# Study Guide: An Antibody Fv Against a TFIIIC B-Block Subunit Domain

Target, B-block binding subunit of TFIIIC domain-containing protein from Sphingomonadales: MLEYPAGPGHRGVETSIAAARDIDLSVGRLQRIALSAIRAAGARGLTTNELSARVRIDRDSIQPRTSELRERGLIRDSGARRLNANGKRAIVWVANRLIGVVS

Starting antibody Fv, heavy and light chains, each numbered sequentially: VH: EVQLVQSGAEVKKPGESLRISCKGSGYTFTNHRITWVRQMPGKGLEWMGRISPKSGLTNYSPSFQGHVTISADKSISTAYLQWSSLKASDTAMYYCAREGYPYSDILEYWGQGTLVTVSS VL: DIQMTQSPSSLSASVGDRVTITCRASQSIDKYVNWYQQKPGKAPKLLIYADSKLQSGVPSRFSGSGSGTDFTLTISSLQPEDFATYYCQQDYFFMASTFGQGTKVEIK

Modelled complex:
Amino acid sequence: MLEYPAGPGHRGVETSIAAARDIDLSVGRLQRIALSAIRAAGARGLTTNELSARVRIDRDSIQPRTSELRERGLIRDSGARRLNANGKRAIVWVANRLIGVVS
Amino acid sequence: EVQLVQSGAEVKKPGESLRISCKGSGYTFTNHRITWVRQMPGKGLEWMGRISPKSGLTNYSPSFQGHVTISADKSISTAYLQWSSLKASDTAMYYCAREGYPYSDILEYWGQGTLVTVSS
Amino acid sequence: DIQMTQSPSSLSASVGDRVTITCRASQSIDKYVNWYQQKPGKAPKLLIYADSKLQSGVPSRFSGSGSGTDFTLTISSLQPEDFATYYCQQDYFFMASTFGQGTKVEIK
């Protein structure tokens, strides 16, 4: 049985709003993790499968982050390709140089 | 209602194997990762590792890498913590916990704990 | 690995006191700190996540603050049911999380 200092009785009223906010927090966290790993890979870059393995996050959860980060201008297709285990060539992602510093 | 129900207390001897379980209910088991936490008698909480039941991907604390195996069977909504050869120092309470929102280590839901006692 | 150092290790306080527990991370972890309460013989209970967000059902006398490396859990007016051990936890590092060593709060 859950501990009850006060029940979660109000969760029902705001469940859809809280759930939507929580999804955005998850996406933002995953983007930060993906970007950090791609930056750390330097010029060698990472394929999506390599990224998934590096950060140990499910491929289908991490893959959309590459499209989102590219759309935000934070990573790019390097033009290089590496083979996946299935023999198909995969985009090698690299981070764009940071423009306008910080915060 | 989200619930995590753990297997019962164990009394074992050094060198024996053991697998303890954590069954999740009240949610889609594959949408959230499961974390294992150790608490030695009179000591604090130690993050051991976690598993994604969707893919079987695991992450281990460096202190536990190679010492335990975390696994899951998504067909029965169950995560496992396993030792191939127990030591007396494995005597502890073991908790499973579920992440609050996906891909956080915010441990919102906890199992009741499984006491493992290893003595000769 | 990111280490979390709590202080004090234990404290005694009276009902009604303001109690402050601190947690220091070995590197900057932004606001990725969670706080847990554990009573003897019970599983831990989430109090605060993301530094300052109060978990549903947790009394408003609990609050969290900080950023970077220094974080604080505050109990504004200690109640008898707040006798427990409190843990901070970083969830910034994606490969593994860590807990602080705990702070035992005893009621005088």

Everything said here about structure and binding comes from computer prediction; nothing has been measured.

## 1. Light Y92->Q

Problem: In light CDR-L3, Y92 packs on the target's R32. The mutant carries one mutation, light Y92->Q. How does it compare with the baseline, here the starting design?

Solution: Computed binding stays about level, so the baseline is kept. Q92 only grazes the target's R29, and the pose shifts, with heavy N59 and light Y32 losing their packing on R56 and R32. Glutamine lacks the flat ring that can lie against an arginine, yet the prediction suggests little net cost.

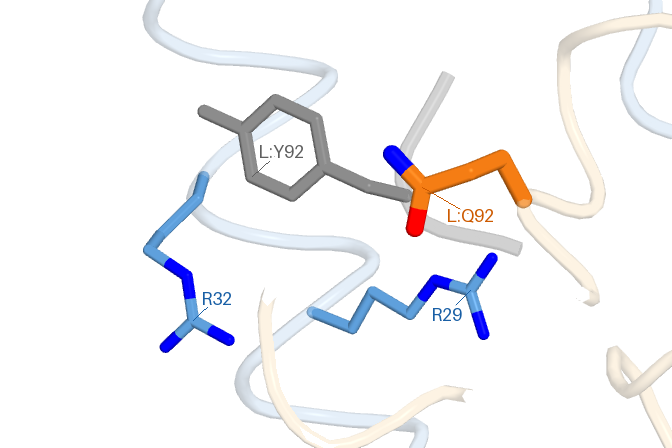
Close-up of light Y92->Q with target R29 and R32; old side chain gray, new orange, target blue. The close-ups each come from a single predicted structure, whose polar contacts are dashed; a bond that most other predictions lack is treated as absent in the text.

## 2. Heavy K54->N, S55->K, S104->Y and Y109->W

Problem: In CDR-H2, heavy S55 hydrogen-bonds to the target's D58, while K54 lightly touches D58 and S61. In CDR-H3, S104 packs on R29 and Y109 has no steady contact. What do the four mutations do together?

Solution: The mutant is strongly disfavored by the calculation, and the baseline stands. The model settles on no dependable pose, so new contacts cannot be read. Three of the mutations enlarge a side chain, so crowding is a possible cause, but no single mutation can be blamed.

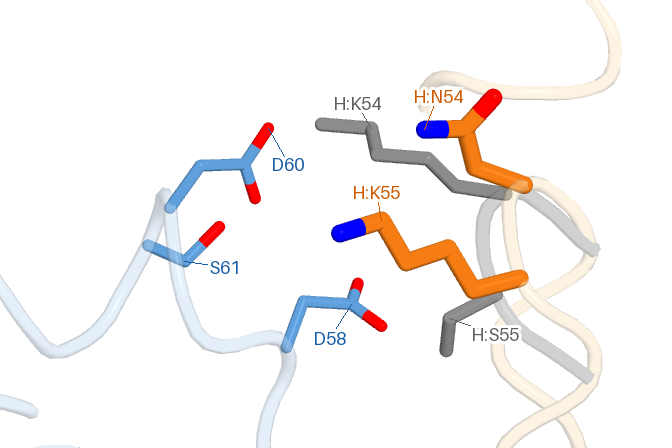
Heavy K54->N and S55->K laid onto the earlier pose, with target D58, D60 and S61.

## 3. Heavy Y101->D and Y103->H

Problem: Both residues sit in CDR-H3. Heavy Y101 packs on the target's D22, L25 and S26. Y103 packs on L30, I57 and S61, hydrogen-bonds to D58 and S61, and makes a backbone hydrogen bond to R29. Can aspartate and histidine stand in?

Solution: This pair is predicted to impair binding severely, and the baseline is unchanged. No reliable pose emerges. Aspartate would bring a negative charge towards the target's acidic D22, a plausible source of trouble, though the two mutations are not separated.

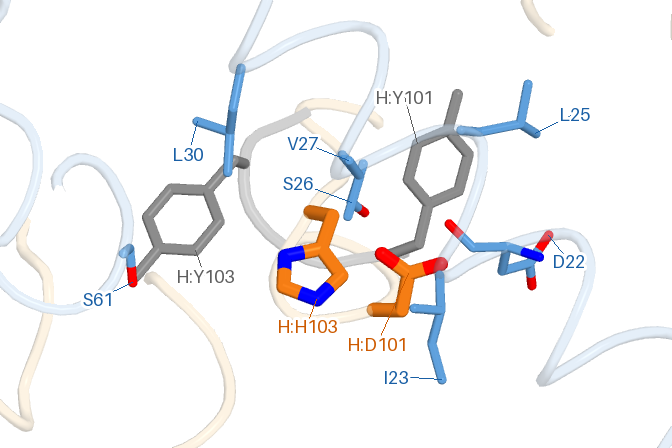
Heavy Y101->D and Y103->H laid onto the earlier pose, with target D22, I23, L25, S26, V27, L30 and S61.

## 4. Heavy Y101->L and light F93->Y

Problem: Heavy Y101 still packs on D22, L25 and S26 of the target. Light F93, in CDR-L3, has no steady contact. What if the first becomes leucine and the second tyrosine?

Solution: The double mutant is predicted to improve binding, and it becomes the baseline. L101 keeps its packing on D22, and Y93 lightly touches R29. The pose shifts: light Y49 gains a hydrogen bond to D22 and packs on it, while light Y32 loses packing on R29 and R32. Leucine stays greasy without adding charge, which may suit this spot, but the credit is shared.

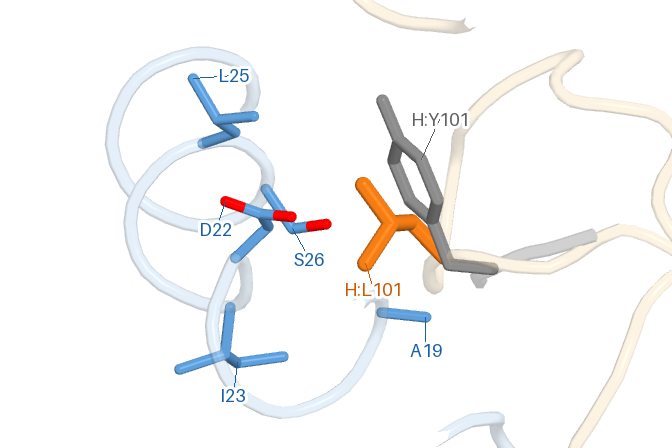
Close-up of heavy Y101->L with target A19, D22, I23, L25 and S26.

## 5. Heavy S52->K and Y103->T

Problem: Heavy S52, in CDR-H2, hydrogen-bonds to the target's D58. Y103 packs on L30, I57, D58 and S61 and keeps its hydrogen bonds to R29, D58 and S61. Does the mutant hold up with lysine and threonine?

Solution: Affinity is expected to fall sharply, so the baseline remains. The new pose is not trustworthy. Threonine keeps a hydroxyl but is far smaller than tyrosine, so it probably cannot cover the same surface; lysine's part is unknown.

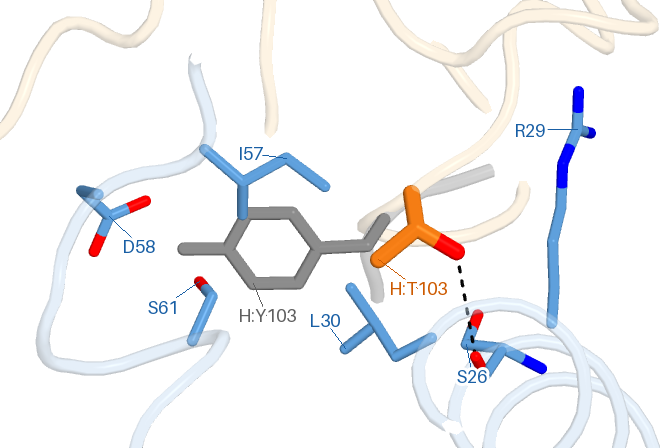
Close-up of heavy Y103->T with target S26, R29, L30, I57, D58 and S61.

## 6. Light D91->N

Problem: Light D91, in CDR-L3, forms a salt bridge with the target's R29 and a backbone hydrogen bond to it. The only mutation, D91->N, removes the negative charge. What follows?

Solution: The mutation is predicted to stabilize the complex, and this mutant is the new baseline. N91 keeps the backbone hydrogen bond. As the pose shifts, heavy D105 packs on R29 and forms a salt bridge with it, although heavy R33, of like charge, also comes close. The heavy-chain acid probably makes up for the lost charge.

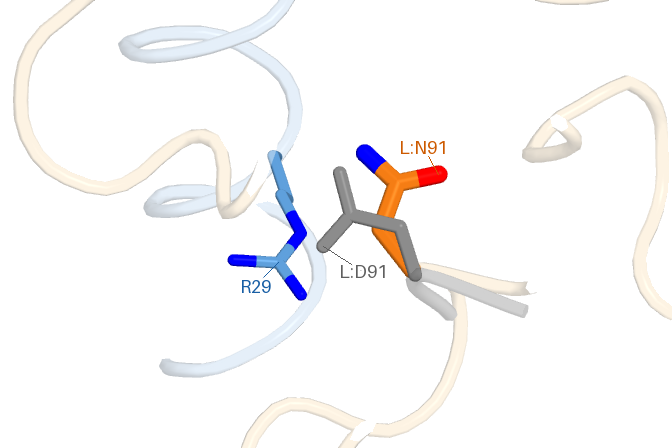
Close-up of light D91->N with target R29.

## 7. Heavy S52->T and Y103->T, light Y49->F and Y93->W

Problem: Heavy S52 hydrogen-bonds to D58, and heavy Y103 holds its broad contact with L30, I57, D58 and S61. Light Y49, a framework residue, hydrogen-bonds to the target's D22 and packs on D22 and L25; light Y93 lightly touches R29. How does the fourfold mutant fare?

Solution: Computed binding goes down by a wide margin, and the baseline holds. No firm pose is found. Phenylalanine lacks the hydroxyl that tyrosine offers D22, and threonine lacks tyrosine's ring, so either loss may contribute.

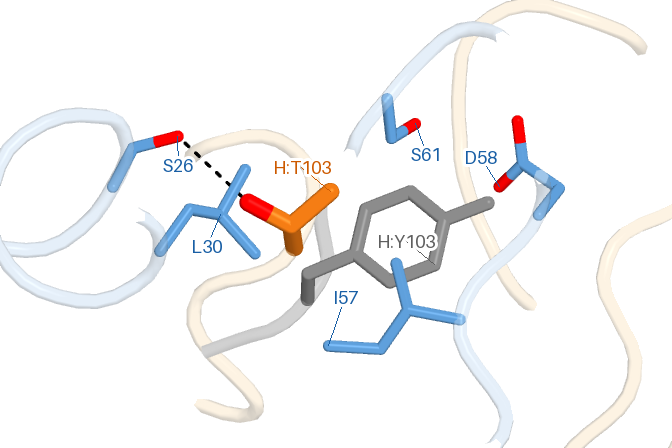
Close-up of heavy Y103->T with target S26, L30, I57, D58 and S61.

## 8. Heavy Y103->R and light Y32->Q

Problem: Heavy Y103 is the same well-connected CDR-H3 residue. Light Y32, in CDR-L1, packs on the target's R29. What if they become arginine and glutamine?

Solution: The pair is predicted to destabilize the complex greatly; the baseline does not change. Again the pose is unreliable. Arginine is large but has neither ring nor hydroxyl, so it likely replaces Y103 poorly, while the effect of Q32 cannot be isolated.

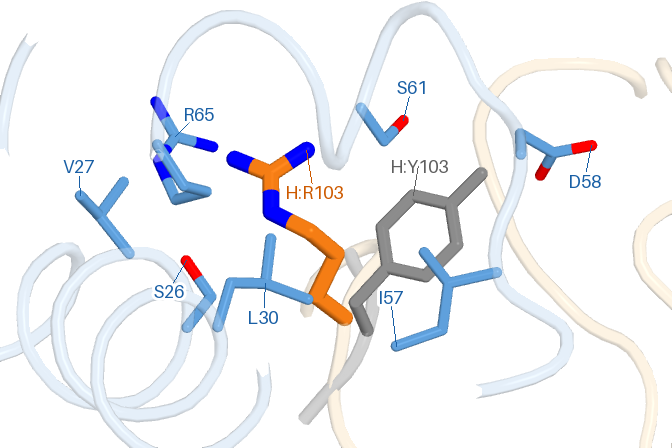
Heavy Y103->R laid onto the earlier pose, with target S26, V27, L30, I57, D58, S61 and R65.

## 9. Heavy S52->T and L57->D, light Y32->H and N91->L

Problem: Heavy S52 hydrogen-bonds to D58, and L57, also in CDR-H2, packs on the target's R56 and I57. Light Y32 packs on R29, and N91 gives it a backbone hydrogen bond. Do the four mutations help or hurt?

Solution: They hurt badly: a large loss of affinity is expected, and the baseline survives. The contacts cannot be modelled with confidence. Charged aspartate is a poor match for the greasy I57, one likely factor among four.

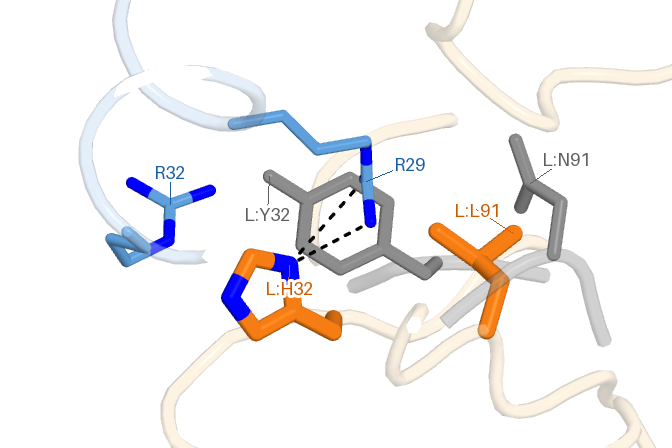
Close-up of light Y32->H and N91->L with target R29 and R32.

## 10. Heavy G100->L and light F94->N

Problem: Heavy G100, in CDR-H3, has no steady contact. Light F94, in CDR-L3, packs on the target's I33 and V55. What does the mutant gain or lose with leucine and asparagine?

Solution: The combination is favored by the calculation and is carried forward as the baseline. L100 still touches nothing steadily. N94 packs on I33, and its side chain hydrogen-bonds to the backbone of V55. Heavy L101 also packs on S26, and heavy I106 on L25. Asparagine's polar amide probably repays some lost greasy contact, but the mutations are untested apart.

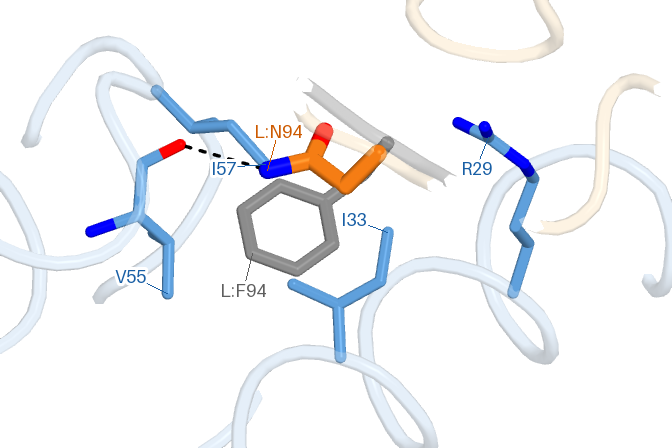
Light F94->N, old binder laid onto the new pose, with target R29, I33, V55 and I57.

## 11. Heavy N59->F, P102->A and S104->A, light N91->F

Problem: Heavy N59, in CDR-H2, packs on the target's R56. In CDR-H3, P102 makes a backbone hydrogen bond to S26, and S104 lightly touches L25 and R29. Light N91 makes a backbone hydrogen bond to R29. Which contacts survive?

Solution: Binding is predicted to be much weaker, so the baseline stays. F59 still packs on R56, and F91 keeps its backbone hydrogen bond, but A102 loses steady contact and A104 only grazes R29. The pose shifts; heavy D105, heavy I106 and light Y32 lose packing on R29, L25 and R32, while light Y93 gains I33. The scattered losses fit the result without naming a culprit.

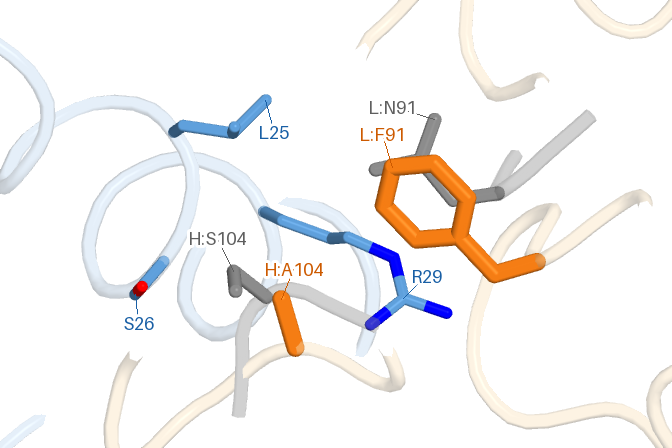
Close-up of light N91->F and heavy S104->A with target L25, S26 and R29.

## 12. Heavy S52->Y and N59->D

Problem: In CDR-H2, heavy S52 hydrogen-bonds to D58 and N59 packs on R56. Aspartate could pair with that arginine. Is this a good trade?

Solution: Not by this prediction: the mutant is heavily disfavored, and the baseline is retained. D59 does form a salt bridge with R56, and Y52 packs on D58 in place of the hydrogen bond. But the pose shifts, costing heavy S55 its hydrogen bond to D58 and light K53 its salt bridge with D22. Light Y93 and N94 gain new contacts, evidently not enough. Bulky tyrosine may be what disturbs the fit.

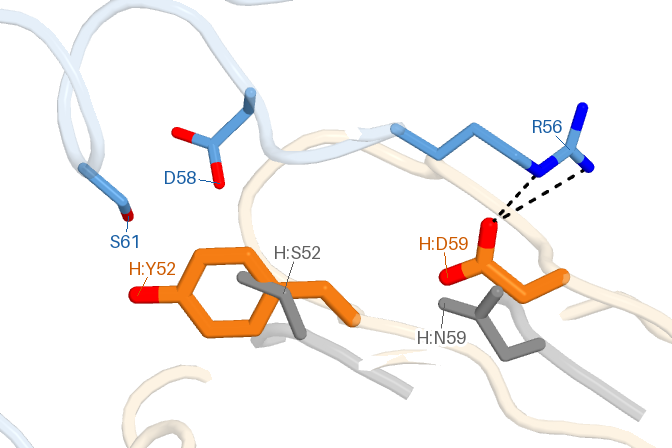
Close-up of heavy S52->Y and N59->D with target R56, D58 and S61.

## 13. Heavy L57->F, S104->D and Y109->H, light K53->H

Problem: Heavy L57 packs on R56 and I57, S104 lightly touches L25 and R29, and Y109 has no steady contact. Light K53, in CDR-L2, forms a salt bridge with the target's D22. What becomes of the complex?

Solution: It is predicted to be strongly destabilized, and the baseline is untouched. No pose can be relied on. Histidine is usually less charged than lysine, so a weaker hold on D22 may play a part.

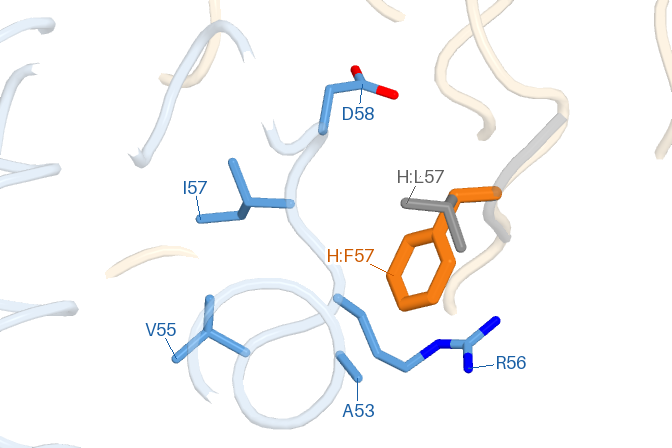
Heavy L57->F laid onto the earlier pose, with target A53, V55, R56, I57 and D58.

## 14. Heavy S52->N, S55->N and S104->Y, light Y32->Q

Problem: Heavy S52 and S55 both hydrogen-bond to D58, and S104 lightly touches L25 and R29. Light Y32 now packs on R29 and R32 and hydrogen-bonds to R32. Can the mutant keep this network?

Solution: It seems not. Computed binding drops steeply, the pose is uncertain, and the baseline stands. Glutamine has no ring to lay against the two arginines, a likely but unisolated cost.

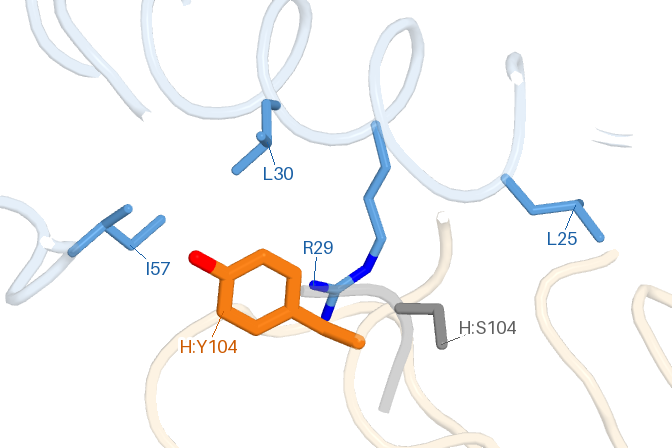
Heavy S104->Y laid onto the earlier pose, with target L25, R29, L30 and I57.

## 15. Light Y32->L and N91->G

Problem: Light Y32 keeps its packing on R29 and R32 and its hydrogen bond to R32, and N91 its backbone hydrogen bond to R29. What if both side chains shrink?

Solution: The mutant is expected to bind far more weakly, leaving the baseline in place. G91 retains the backbone hydrogen bond, but L32 barely reaches R29. Light K53 and Y93 gain packing, while heavy N59, D105 and I106 lose theirs. Leucine cannot replace tyrosine's hydrogen bond, which may explain part of the drop.

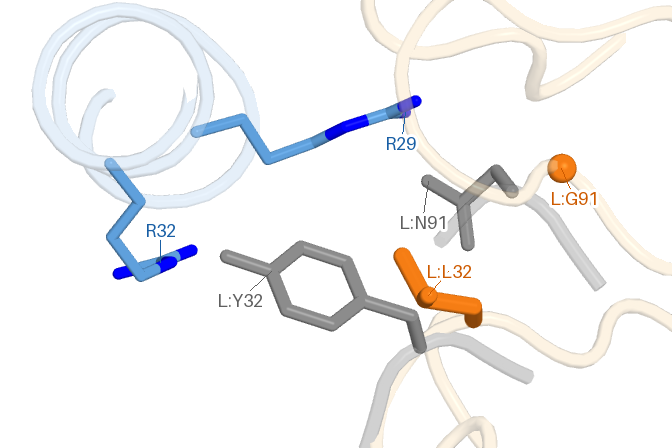
Close-up of light Y32->L and N91->G with target R29 and R32.

## 16. Heavy N31->S, H32->Y, L57->I and L107->F

Problem: Heavy N31 and H32, in CDR-H1, and L107, in CDR-H3, have no steady contact. L57 packs on R56 and I57. Do these mutations matter?

Solution: Yes: together they are predicted to enhance affinity, and the mutant becomes the baseline. I57 packs on R56 only, the other three still lack steady contact, and the pose shifts. The contacts do not explain the gain.

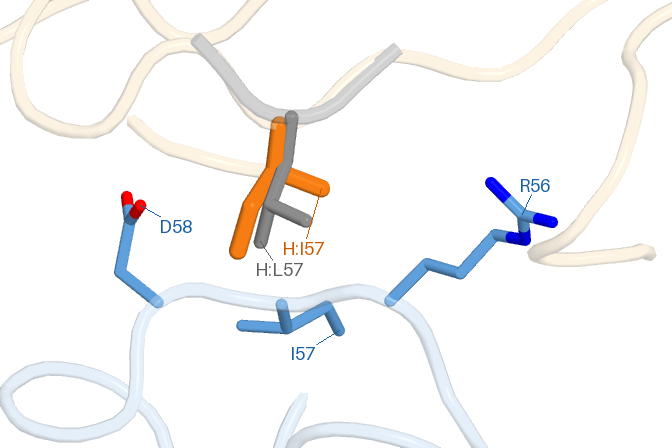
Close-up of heavy L57->I with target R56, I57 and D58.

## 17. Heavy S55->Q and light Y92->L

Problem: Heavy S55 hydrogen-bonds to D58. Light Y92 packs on R32 and makes a backbone hydrogen bond to it. How does the mutant compare?

Solution: Binding is predicted to suffer a large loss, and the baseline is kept. L92 preserves both contacts with R32, whereas Q55 packs on D58 without the hydrogen bond. That lost bond is a reasonable suspect, though heavy I57 and light Y93 gain contacts and the mutations come together.

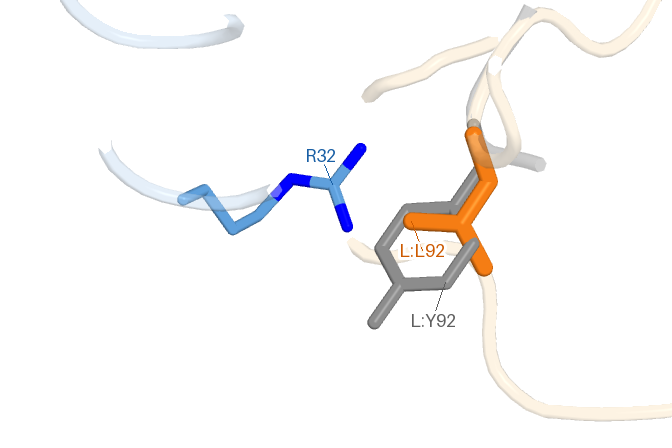
Close-up of light Y92->L with target R32.

The best design overall is mutant 16, predicted to bind far better than the starting antibody: VH: EVQLVQSGAEVKKPGESLRISCKGSGYTFTSYRITWVRQMPGKGLEWMGRISPKSGITNYSPSFQGHVTISADKSISTAYLQWSSLKASDTAMYYCARELLPYSDIFEYWGQGTLVTVSS VL: DIQMTQSPSSLSASVGDRVTITCRASQSIDKYVNWYQQKPGKAPKLLIYADSKLQSGVPSRFSGSGSGTDFTLTISSLQPEDFATYYCQQNYYNMASTFGQGTKVEIK

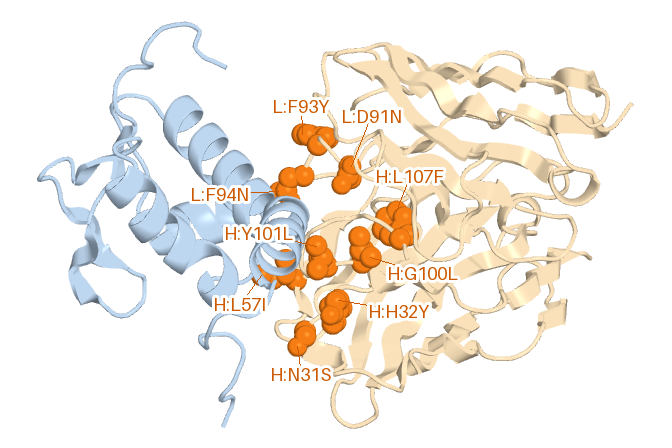
The whole final complex, target pale blue and binder pale orange, with side chains changed from the start as orange spheres.

## What this target wants from a binder

The predictions favor a large tyrosine at heavy 103, which reaches the target's L30, I57, D58 and S61; histidine, threonine and arginine all accompany large losses, though never alone. Beside it, heavy 101 appears to want a greasy, uncharged side chain near D22 and S26.

Small serines at heavy 52 and 55 suit D58. Every larger replacement appears in a failing mutant, always with other mutations. At heavy 57, leucine and isoleucine are both compatible with good predictions, while aspartate and phenylalanine appear only in poor ones.

The target's arginines need care. Light Y32 offers R29 and R32 a ring, and no substitute tried there does well, again only in combinations. One acid facing R29, heavy D105, seems sufficient: light D91->N, tested alone, helps. Light K53 matches acidic D22. Light 92 tolerates glutamine in the starting design.

What the predictions advise against is bulk near D58, negative charge near D22, and the loss of tyrosine at heavy 103 or light 32. Since most mutations were tested in groups, these remain leads rather than rules.